# Minibinder substitutions against a fimbrial-type adhesion domain

The target was a fimbrial-type adhesion domain-containing protein from Enterobacterales.

Target sequence: MATLLAFMPFPGYVQAFSTIATVKVKVLSAPCIVNGNRDIPIDFGNDIIISRIDSRIYERPIPYVLDCSSATSKSLKMQLRGGGASFDTTVLSTSKANLAIELKSNGTKMAVNSWHNFTDPARPALSAVLVKNRSGTVTGGAFTATSTLLVEYQ

Starting minibinder: GIVLEEKTYKMKMSKEDAEKLVDFIEENPDEFLKLLGIDYAEIEIELSQENGGIYKVSHIKARRPQ

Modelled complex:
Amino acid sequence: MATLLAFMPFPGYVQAFSTIATVKVKVLSAPCIVNGNRDIPIDFGNDIIISRIDSRIYERPIPYVLDCSSATSKSLKMQLRGGGASFDTTVLSTSKANLAIELKSNGTKMAVNSWHNFTDPARPALSAVLVKNRSGTVTGGAFTATSTLLVEYQ
Amino acid sequence: GIVLEEKTYKMKMSKEDAEKLVDFIEENPDEFLKLLGIDYAEIEIELSQENGGIYKVSHIKARRPQ
């Protein structure tokens, strides 16, 4: 006994299923090459006294180099991008709880992830200084932190 | 930054595939730029129906780490 199954075609409701995706890609160039695309290591040393961490004493320069020879404008801006500390999002977090890094531009605090304008070749002097959460405890031992220096047109 | 060039890709596909493309690019902009051999870009995606106007626009600005 053979049973014939009638297959009803589904109605063609798909007149509007055709979608046009338009992808526009504007290829950009940055004005400067930062430090030849190499890391800028900063070492605060191994003799830090935790009670003396006060946003002043443990300060190190950030000796960056820019190659802006391909830039078409001298009106630039820079940012130190990174993770903000939980106790103060304007300072750079470290691997050590309650220890962070305050970033400075020409001796004045430069919040993490904030753009700072400059006119090349007058480049800001950047520095990093250890800070601590005054409401918490900083334990001894090594720490690390990372940040990215970005340079863009204003 | 300065715009070095602008590339436009116009593709016809199903609505489902188009929305998956937007999701991929929004969630993985670095990988999308890597596929194109581009380090830094602004990406605009417009989805439209063939007989209608634009129903979705997405804007992404992305820079691959080097």
């Amino acid at each position: 006994m053979a049973t014939l199954l009638a297959f009803m075609p589904f109605p063609g409701y798909v007149q509007a299923f055709s979608t046009i995706a338009t992808v526009k890609v504007k290829v950009l160039s940055a004005p400067c090459i930062v430090n030849g695309n190499r890391d800028i290591p900063i070492d605060f040393g191994n003799d830090i006294i935790i009670s003396r961490i006060d946003s002043r004493i443990y300060e190190r320069p950030i000796p960056y180099v820019l190659d802006c020879s391909s830039a078409t404008s001298k009106s630039l801006k820079m940012q130190l991008r990174g993770g903000g500390a939980s106790f103060d999002t304007t300072v750079l977090s470290t691997s050590k709880a309650n220890l962070a890094i305050e970033l400075k531009s020409n001796g004045t605090k430069m919040a993490v992830n904030s753009w700072h304008n400059f006119t090349d070749p007058a480049r800001p002097a950047l520095s990093a200084v250890l800070v601590k959460n005054r409401s918490g405890t900083v334990t001894g031992g090594a720490f690390t932190a990372t940040s990215t220096l970005l340079v863009e047109y204003q | 930054g300065i715009v070095l060039e602008e590339k436009t890709y116009k593709m016809k596909m199903s609505k489902e595939d188009a929305e998956k493309l937007v999701d991929f690019i929004e969630e993985n902009p670095d990988e999308f730029l890597k596929l194109l051999g581009i380090d830094y870009a602004e990406i605009e995606i417009e989805l439209s129906q063939e007989n209608g106007g634009i129903y979705k626009v997405s804007h992404i600005k992305a820079r691959r780490p080097q």

All structures and changes in binding described here are computed predictions, and none was measured.

## The paired strands and the first helix

L4V was expected to leave affinity unchanged, so the starting design remained the parent, the best design so far. In the binder's first strand, L4 made a backbone hydrogen bond with the target's V27 and packed against V27, L28 and S29. Valine kept the bond and the V27 packing, suggesting that leucine's longer reach was dispensable.

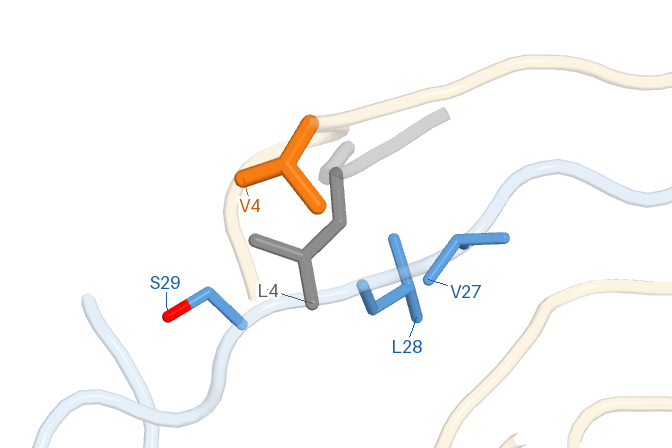
L4V beside the target's V27, L28 and S29, with the old side chain in gray, the new one in orange and target residues in blue. In every panel, a dashed line is a polar contact in that particular model; only those that persist from model to model count as bonds in the text.

L21F, in the binder's first helix, also made no appreciable difference to predicted affinity and was not kept. Leucine had only grazed the target's A21 and V23. The larger ring packed against V23, and the binder's Y55 gained a hydrogen bond to the target's T19, but these additions brought no evident benefit.

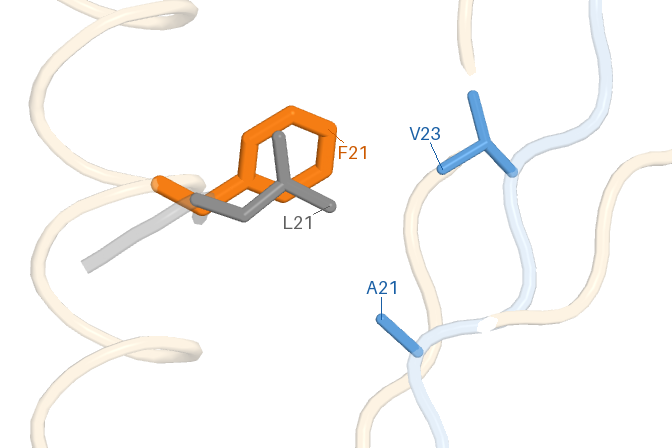
L21F with the target's A21 and V23.

I45K was expected to reduce affinity and was discarded. In the binder's second strand, I45 had rested against the target's V23, whereas the variant could not be placed on the target with confidence. A charged lysine was probably a poor partner for that nonpolar side chain.

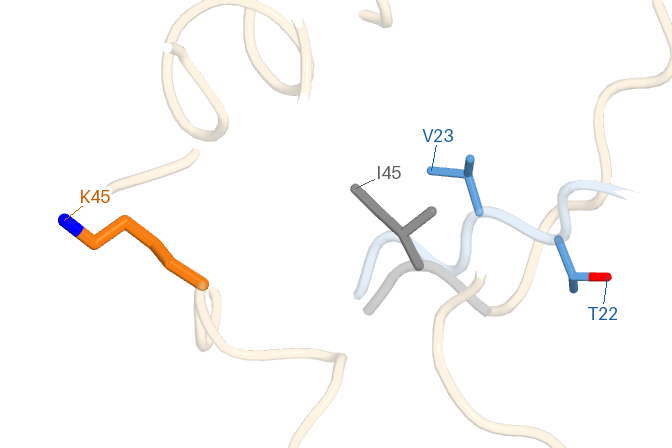
I45K laid onto the parent's pose, with the target's T22 and V23.

A loss of affinity was also predicted for A41Q, in the same strand. The parent's alanine lay in slight contact with the target's V25 through L28, and glutamine yielded no reliable model of the complex. There may have been too little room for a longer, polar side chain.

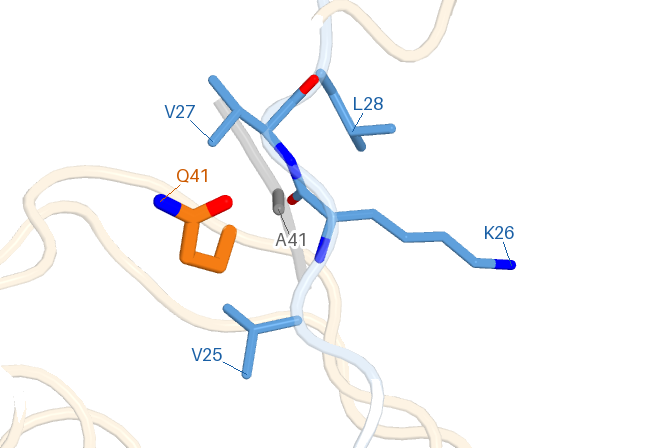
A41Q with the target's V25, K26, V27 and L28.

The double substitution L4T/E50N was expected to bind about as well as the parent and was not adopted. Threonine gave up leucine's packing but kept the backbone pairing with the target's V27 and added a hydrogen bond to that residue's backbone. In a binder loop, N50 lost the backbone bond and most of the contact that E50 had with the target's S18. The changes may have been individually minor or may have offset each other.

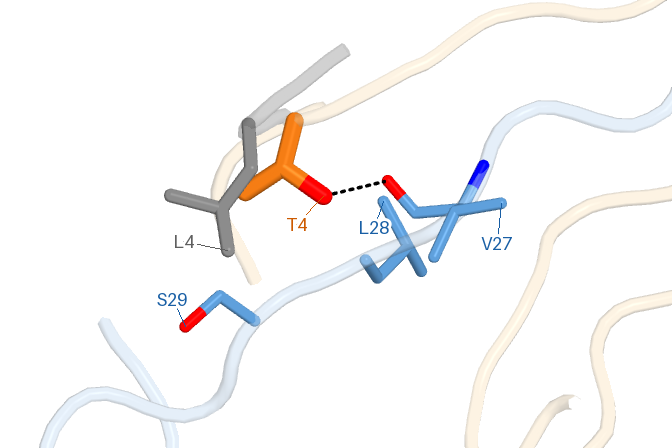
L4T with the target's V27, L28 and S29.

## The target's T19 and E152 regions

K61F was expected to enhance affinity, and this variant became the parent. Lysine, in the binder's third strand, had merely brushed the target's L28. Phenylalanine packed against L28, W115 and E152, and its backbone formed a hydrogen bond with the target's R81. The ring plausibly covered a partly hydrophobic surface that the charged lysine had left unused.

Elsewhere, the binder's R63 gained packing on the target's T148 and a hydrogen bond to the L149 backbone. The binder's Y55 bonded to the target's T19, while its Y40 stopped packing on E152.

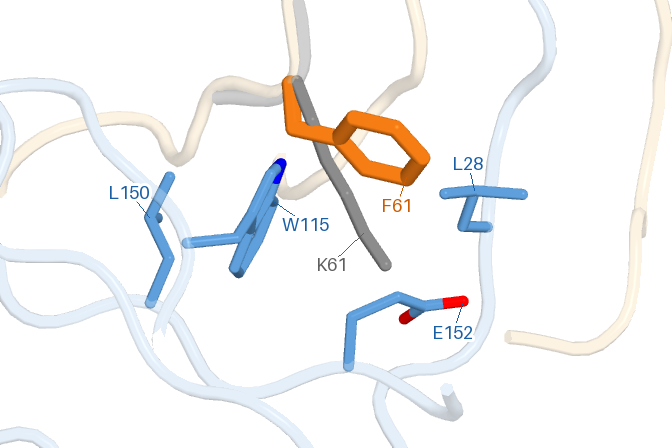
K61F with the target's L28, W115, L150 and E152, the earlier binder laid onto the new pose.

G1E/L47Y was expected to reduce affinity sharply and was dropped. The backbone of the binder's N-terminal G1 had hydrogen-bonded to the target's E152, and L47, in the second strand, had packed on the target's T19 and A21. No dependable pose emerged for the variant. Glutamate may have been repelled by E152, or tyrosine may have been too bulky, but the pair did not separate these possibilities.

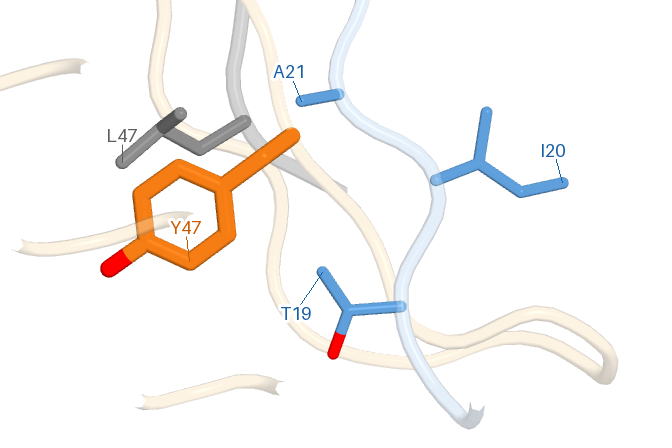
L47Y with the target's T19, I20 and A21.

For T8V/Y40F, the predicted drop in affinity was also large. Valine added packing on the target's K24 from the first strand, while the binder's E6 lost its packing and salt bridge there. In the second strand, F40 kept tyrosine's backbone pairing and its packing along the target's L28 to A30. It also packed on E152 but, lacking the hydroxyl, no longer hydrogen-bonded to E152 or the V151 backbone. That loss was a plausible cause, though T8V could have contributed.

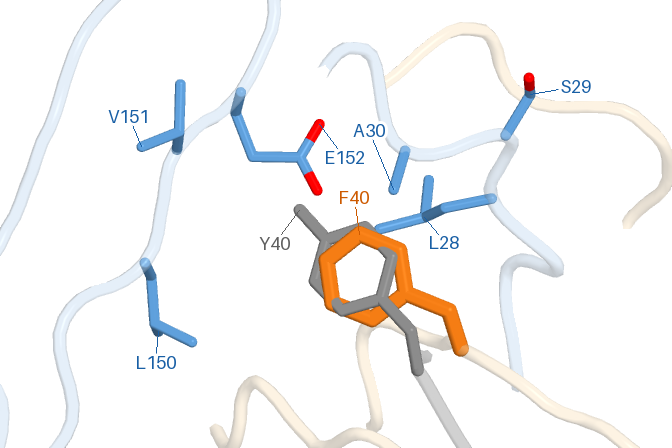
Y40F with the target's L28 to A30 and L150 to E152.

S14T/S48K was expected to enhance affinity, and both substitutions were carried into the next parent. Little changed locally: loop residue 14 still only skimmed the target, now at F17 as well as T19, and strand residue 48 kept its backbone bond with the target's I20. The gains lay elsewhere, with the binder's D30 hydrogen-bonding to T148, its E44 forming a salt bridge with K26 and its R63 packing on V34. Neither substitution could be credited alone.

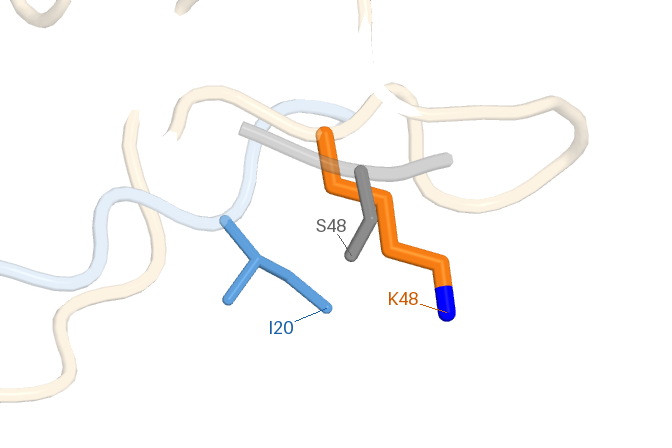
S48K with the target's I20.

Predicted affinity was essentially unaffected by L47A, and leucine stayed. Alanine made only slight contact with the target's T19 to A21, where leucine had packed on T19 and A21, and the binder's I45 lost its packing on V23. A large side chain at position 47 therefore seemed unnecessary.

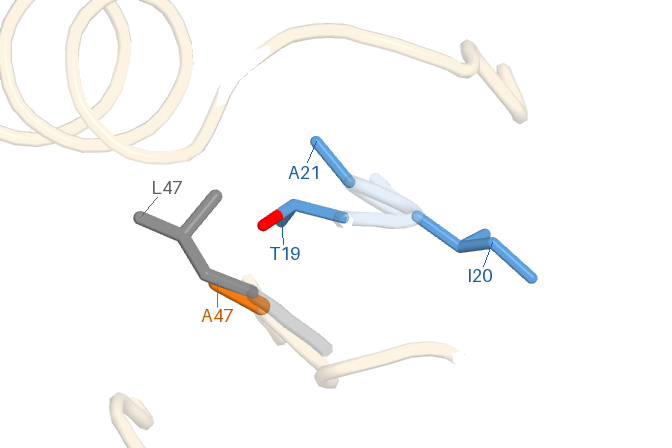
L47A with the target's T19, I20 and A21.

## The C terminus

Q66D was expected to reduce affinity substantially and was rejected. The binder's terminal glutamine had lain against the target's N37, whereas aspartate packed on the target's R81 and formed a salt bridge with it. Meanwhile, the binder lost hydrogen bonds from G1 to E152, D30 to T148 and F61 to R81, although it gained others from G1 to Y153 and I2 to S29. The new charge pair may have come at the cost of a better overall arrangement.

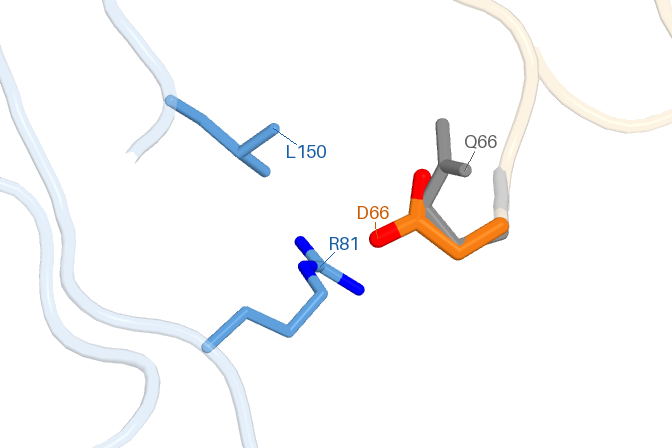
Q66D with the target's R81 and L150, the earlier binder laid onto the new pose.

## Along the target's strand

A41G was expected to enhance affinity, making this variant the parent. Glycine retained only faint contact with the target's K26 and L28, but hydrogen bonds appeared from the binder's I2 to the target's S29 and between the backbones of the binder's M13 and the target's S18. Together with A41Q, this suggested a tight spot where removing the side chain let the strands settle together.

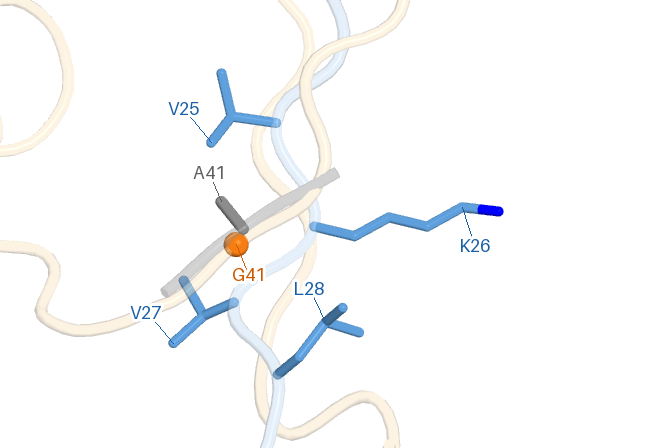
A41G with the target's V25, K26, V27 and L28.

A steep fall in affinity was predicted for L4E, which was set aside. Glutamate kept leucine's backbone bond and its packing on the target's V27 to S29, yet the binder lost the bond from I2 to S29 and the contacts of D30 with T148. Since valine and threonine had been tolerated, the likely problem was a charge placed against nonpolar target residues.

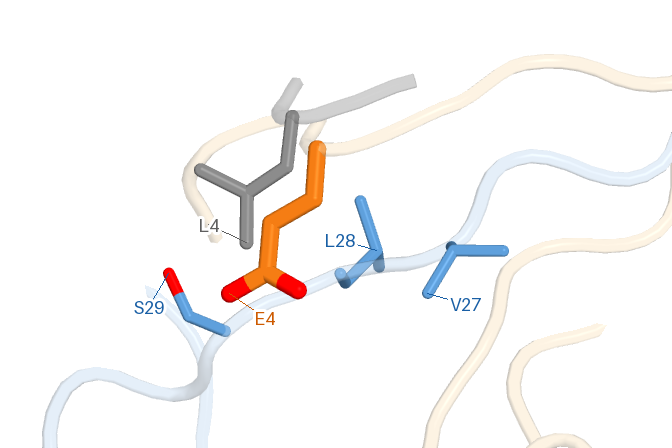
L4E with the target's V27, L28 and S29.

Shortening a side chain in the first helix with I25V was expected to reduce affinity, so isoleucine was retained. It had reached the target's V23, while valine made no consistent target contact, and the salt bridge from the binder's E44 to the target's K26 disappeared. The extra carbon apparently helped the helix cover V23.

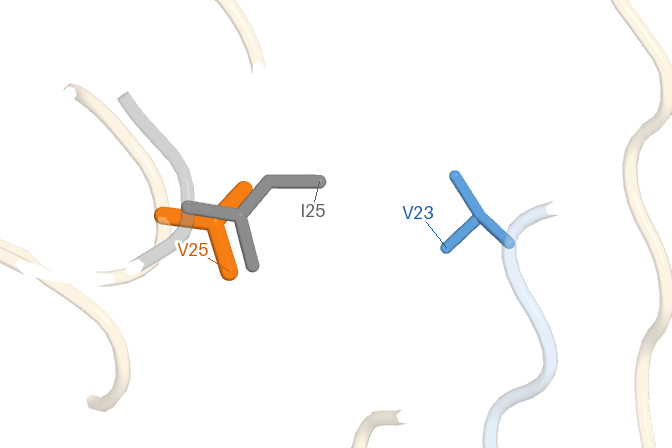
I25V with the target's V23.

E6D/I43L was likewise expected to weaken binding and went no further. In the first strand, the shorter aspartate lost glutamate's packing on the target's K24 and K26. In the second, L43 gained packing on the target's V25, as did the binder's Y9. The binder also lost the bond from I2 to S29 and the packing of K10 on I20. The losses may have outweighed the gains, but neither substitution was tested alone.

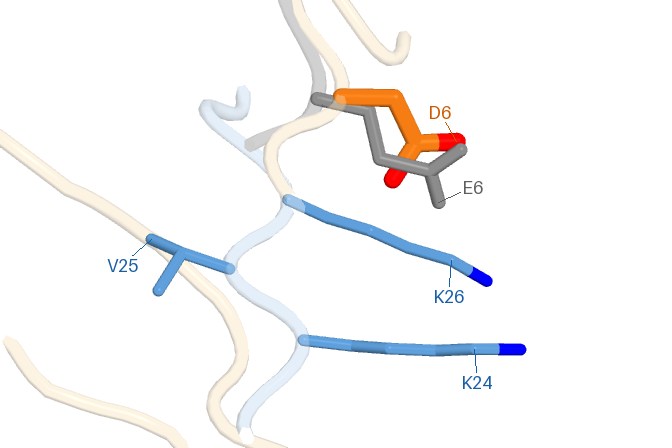
E6D with the target's K24, V25 and K26.

L4I/A18K was expected to reduce affinity markedly, and the parent stood. Isoleucine preserved leucine's contacts. In the first helix, lysine replaced alanine's packing on the target's T19 with a hydrogen bond and reached the target's A21. Nearby, the binder's K10 lost packing on I20 and its K12 shifted from F17 to S18. Position 4 had accepted other uncharged residues, which pointed to the long, charged lysine without proving it responsible.

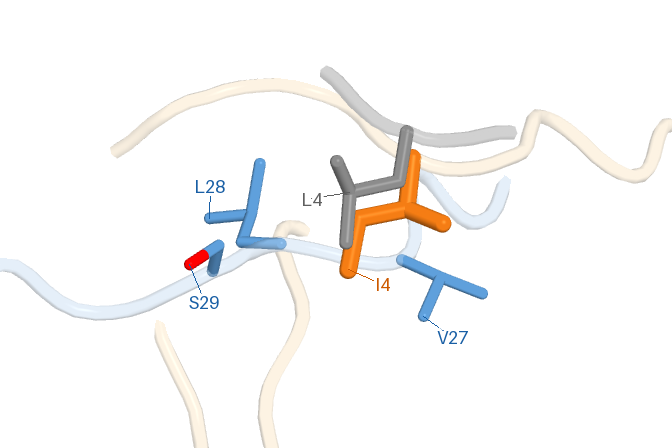
L4I with the target's V27, L28 and S29.

## The partners of the target's E152

With Y40H, affinity was expected to fall greatly, and tyrosine was kept. It had packed along the target's L28 to A30 while hydrogen-bonding to E152 and the V151 backbone. The histidine variant had no trustworthy pose. Its shorter ring probably could not span the same distance, consistent with the earlier hint that the tyrosine hydroxyl mattered.

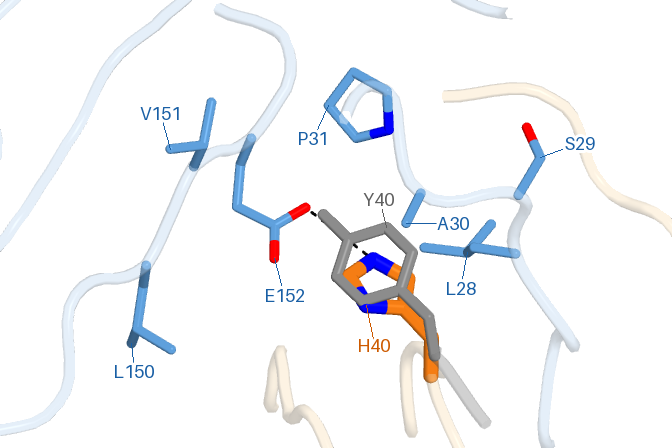
Y40H with the target's L28 to P31 and L150 to E152.

G1T was also expected to reduce affinity severely and was not taken forward. Glycine's backbone had bonded to the target's E152, whereas the variant could not be positioned reliably. As G1E/L47Y had fared similarly, this terminus may have needed glycine's small size or flexibility.

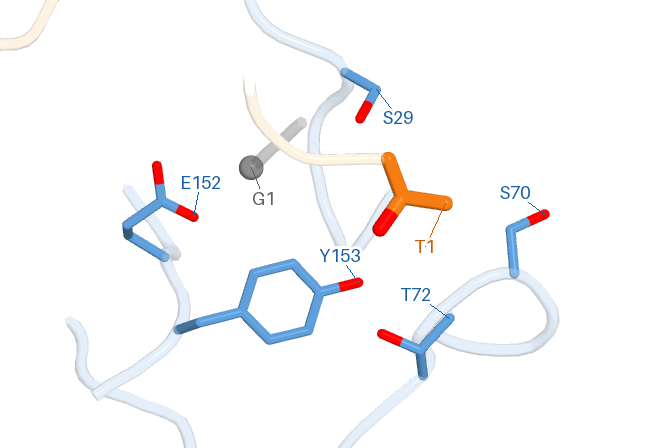
G1T laid onto the parent's pose, with the target's S29, S70, T72, E152 and Y153.

## What the target wants from a binder

The best design combined S14T/A41G/S48K/K61F. It had a confidently modelled interface and was expected to bind far more strongly than the starting design.

Final minibinder: GIVLEEKTYKMKMTKEDAEKLVDFIEENPDEFLKLLGIDYGEIEIELKQENGGIYKVSHIFARRPQ

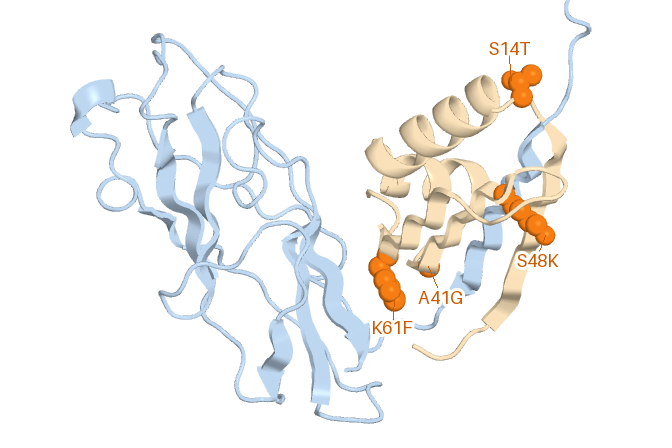
The final complex, with the target in pale blue, the binder in pale orange and side chains that differ from the start as orange spheres.

The predictions favored a binder whose first and second strands paired by backbone hydrogen bonds with the target's S18 to S29 segment. Along that segment they favored isoleucine at binder positions 25 and 45 to cover the target's V23, glycine at 41 and an uncharged residue at 4. Around the target's E152, they favored glycine at binder position 1, tyrosine at 40 and phenylalanine at 61, whose ring also met the target's L28 and W115. T14 and K48 were supported only as a pair, while binder position 21 tolerated phenylalanine and 47 tolerated alanine.

The predictions argued against charges at binder positions 4 and 45, a longer side chain at 41, a shorter one at 25, and replacing G1 or Y40. They also disfavored aspartate at 66, despite its salt bridge, so a new contact was best judged alongside what the rest of the interface gave up.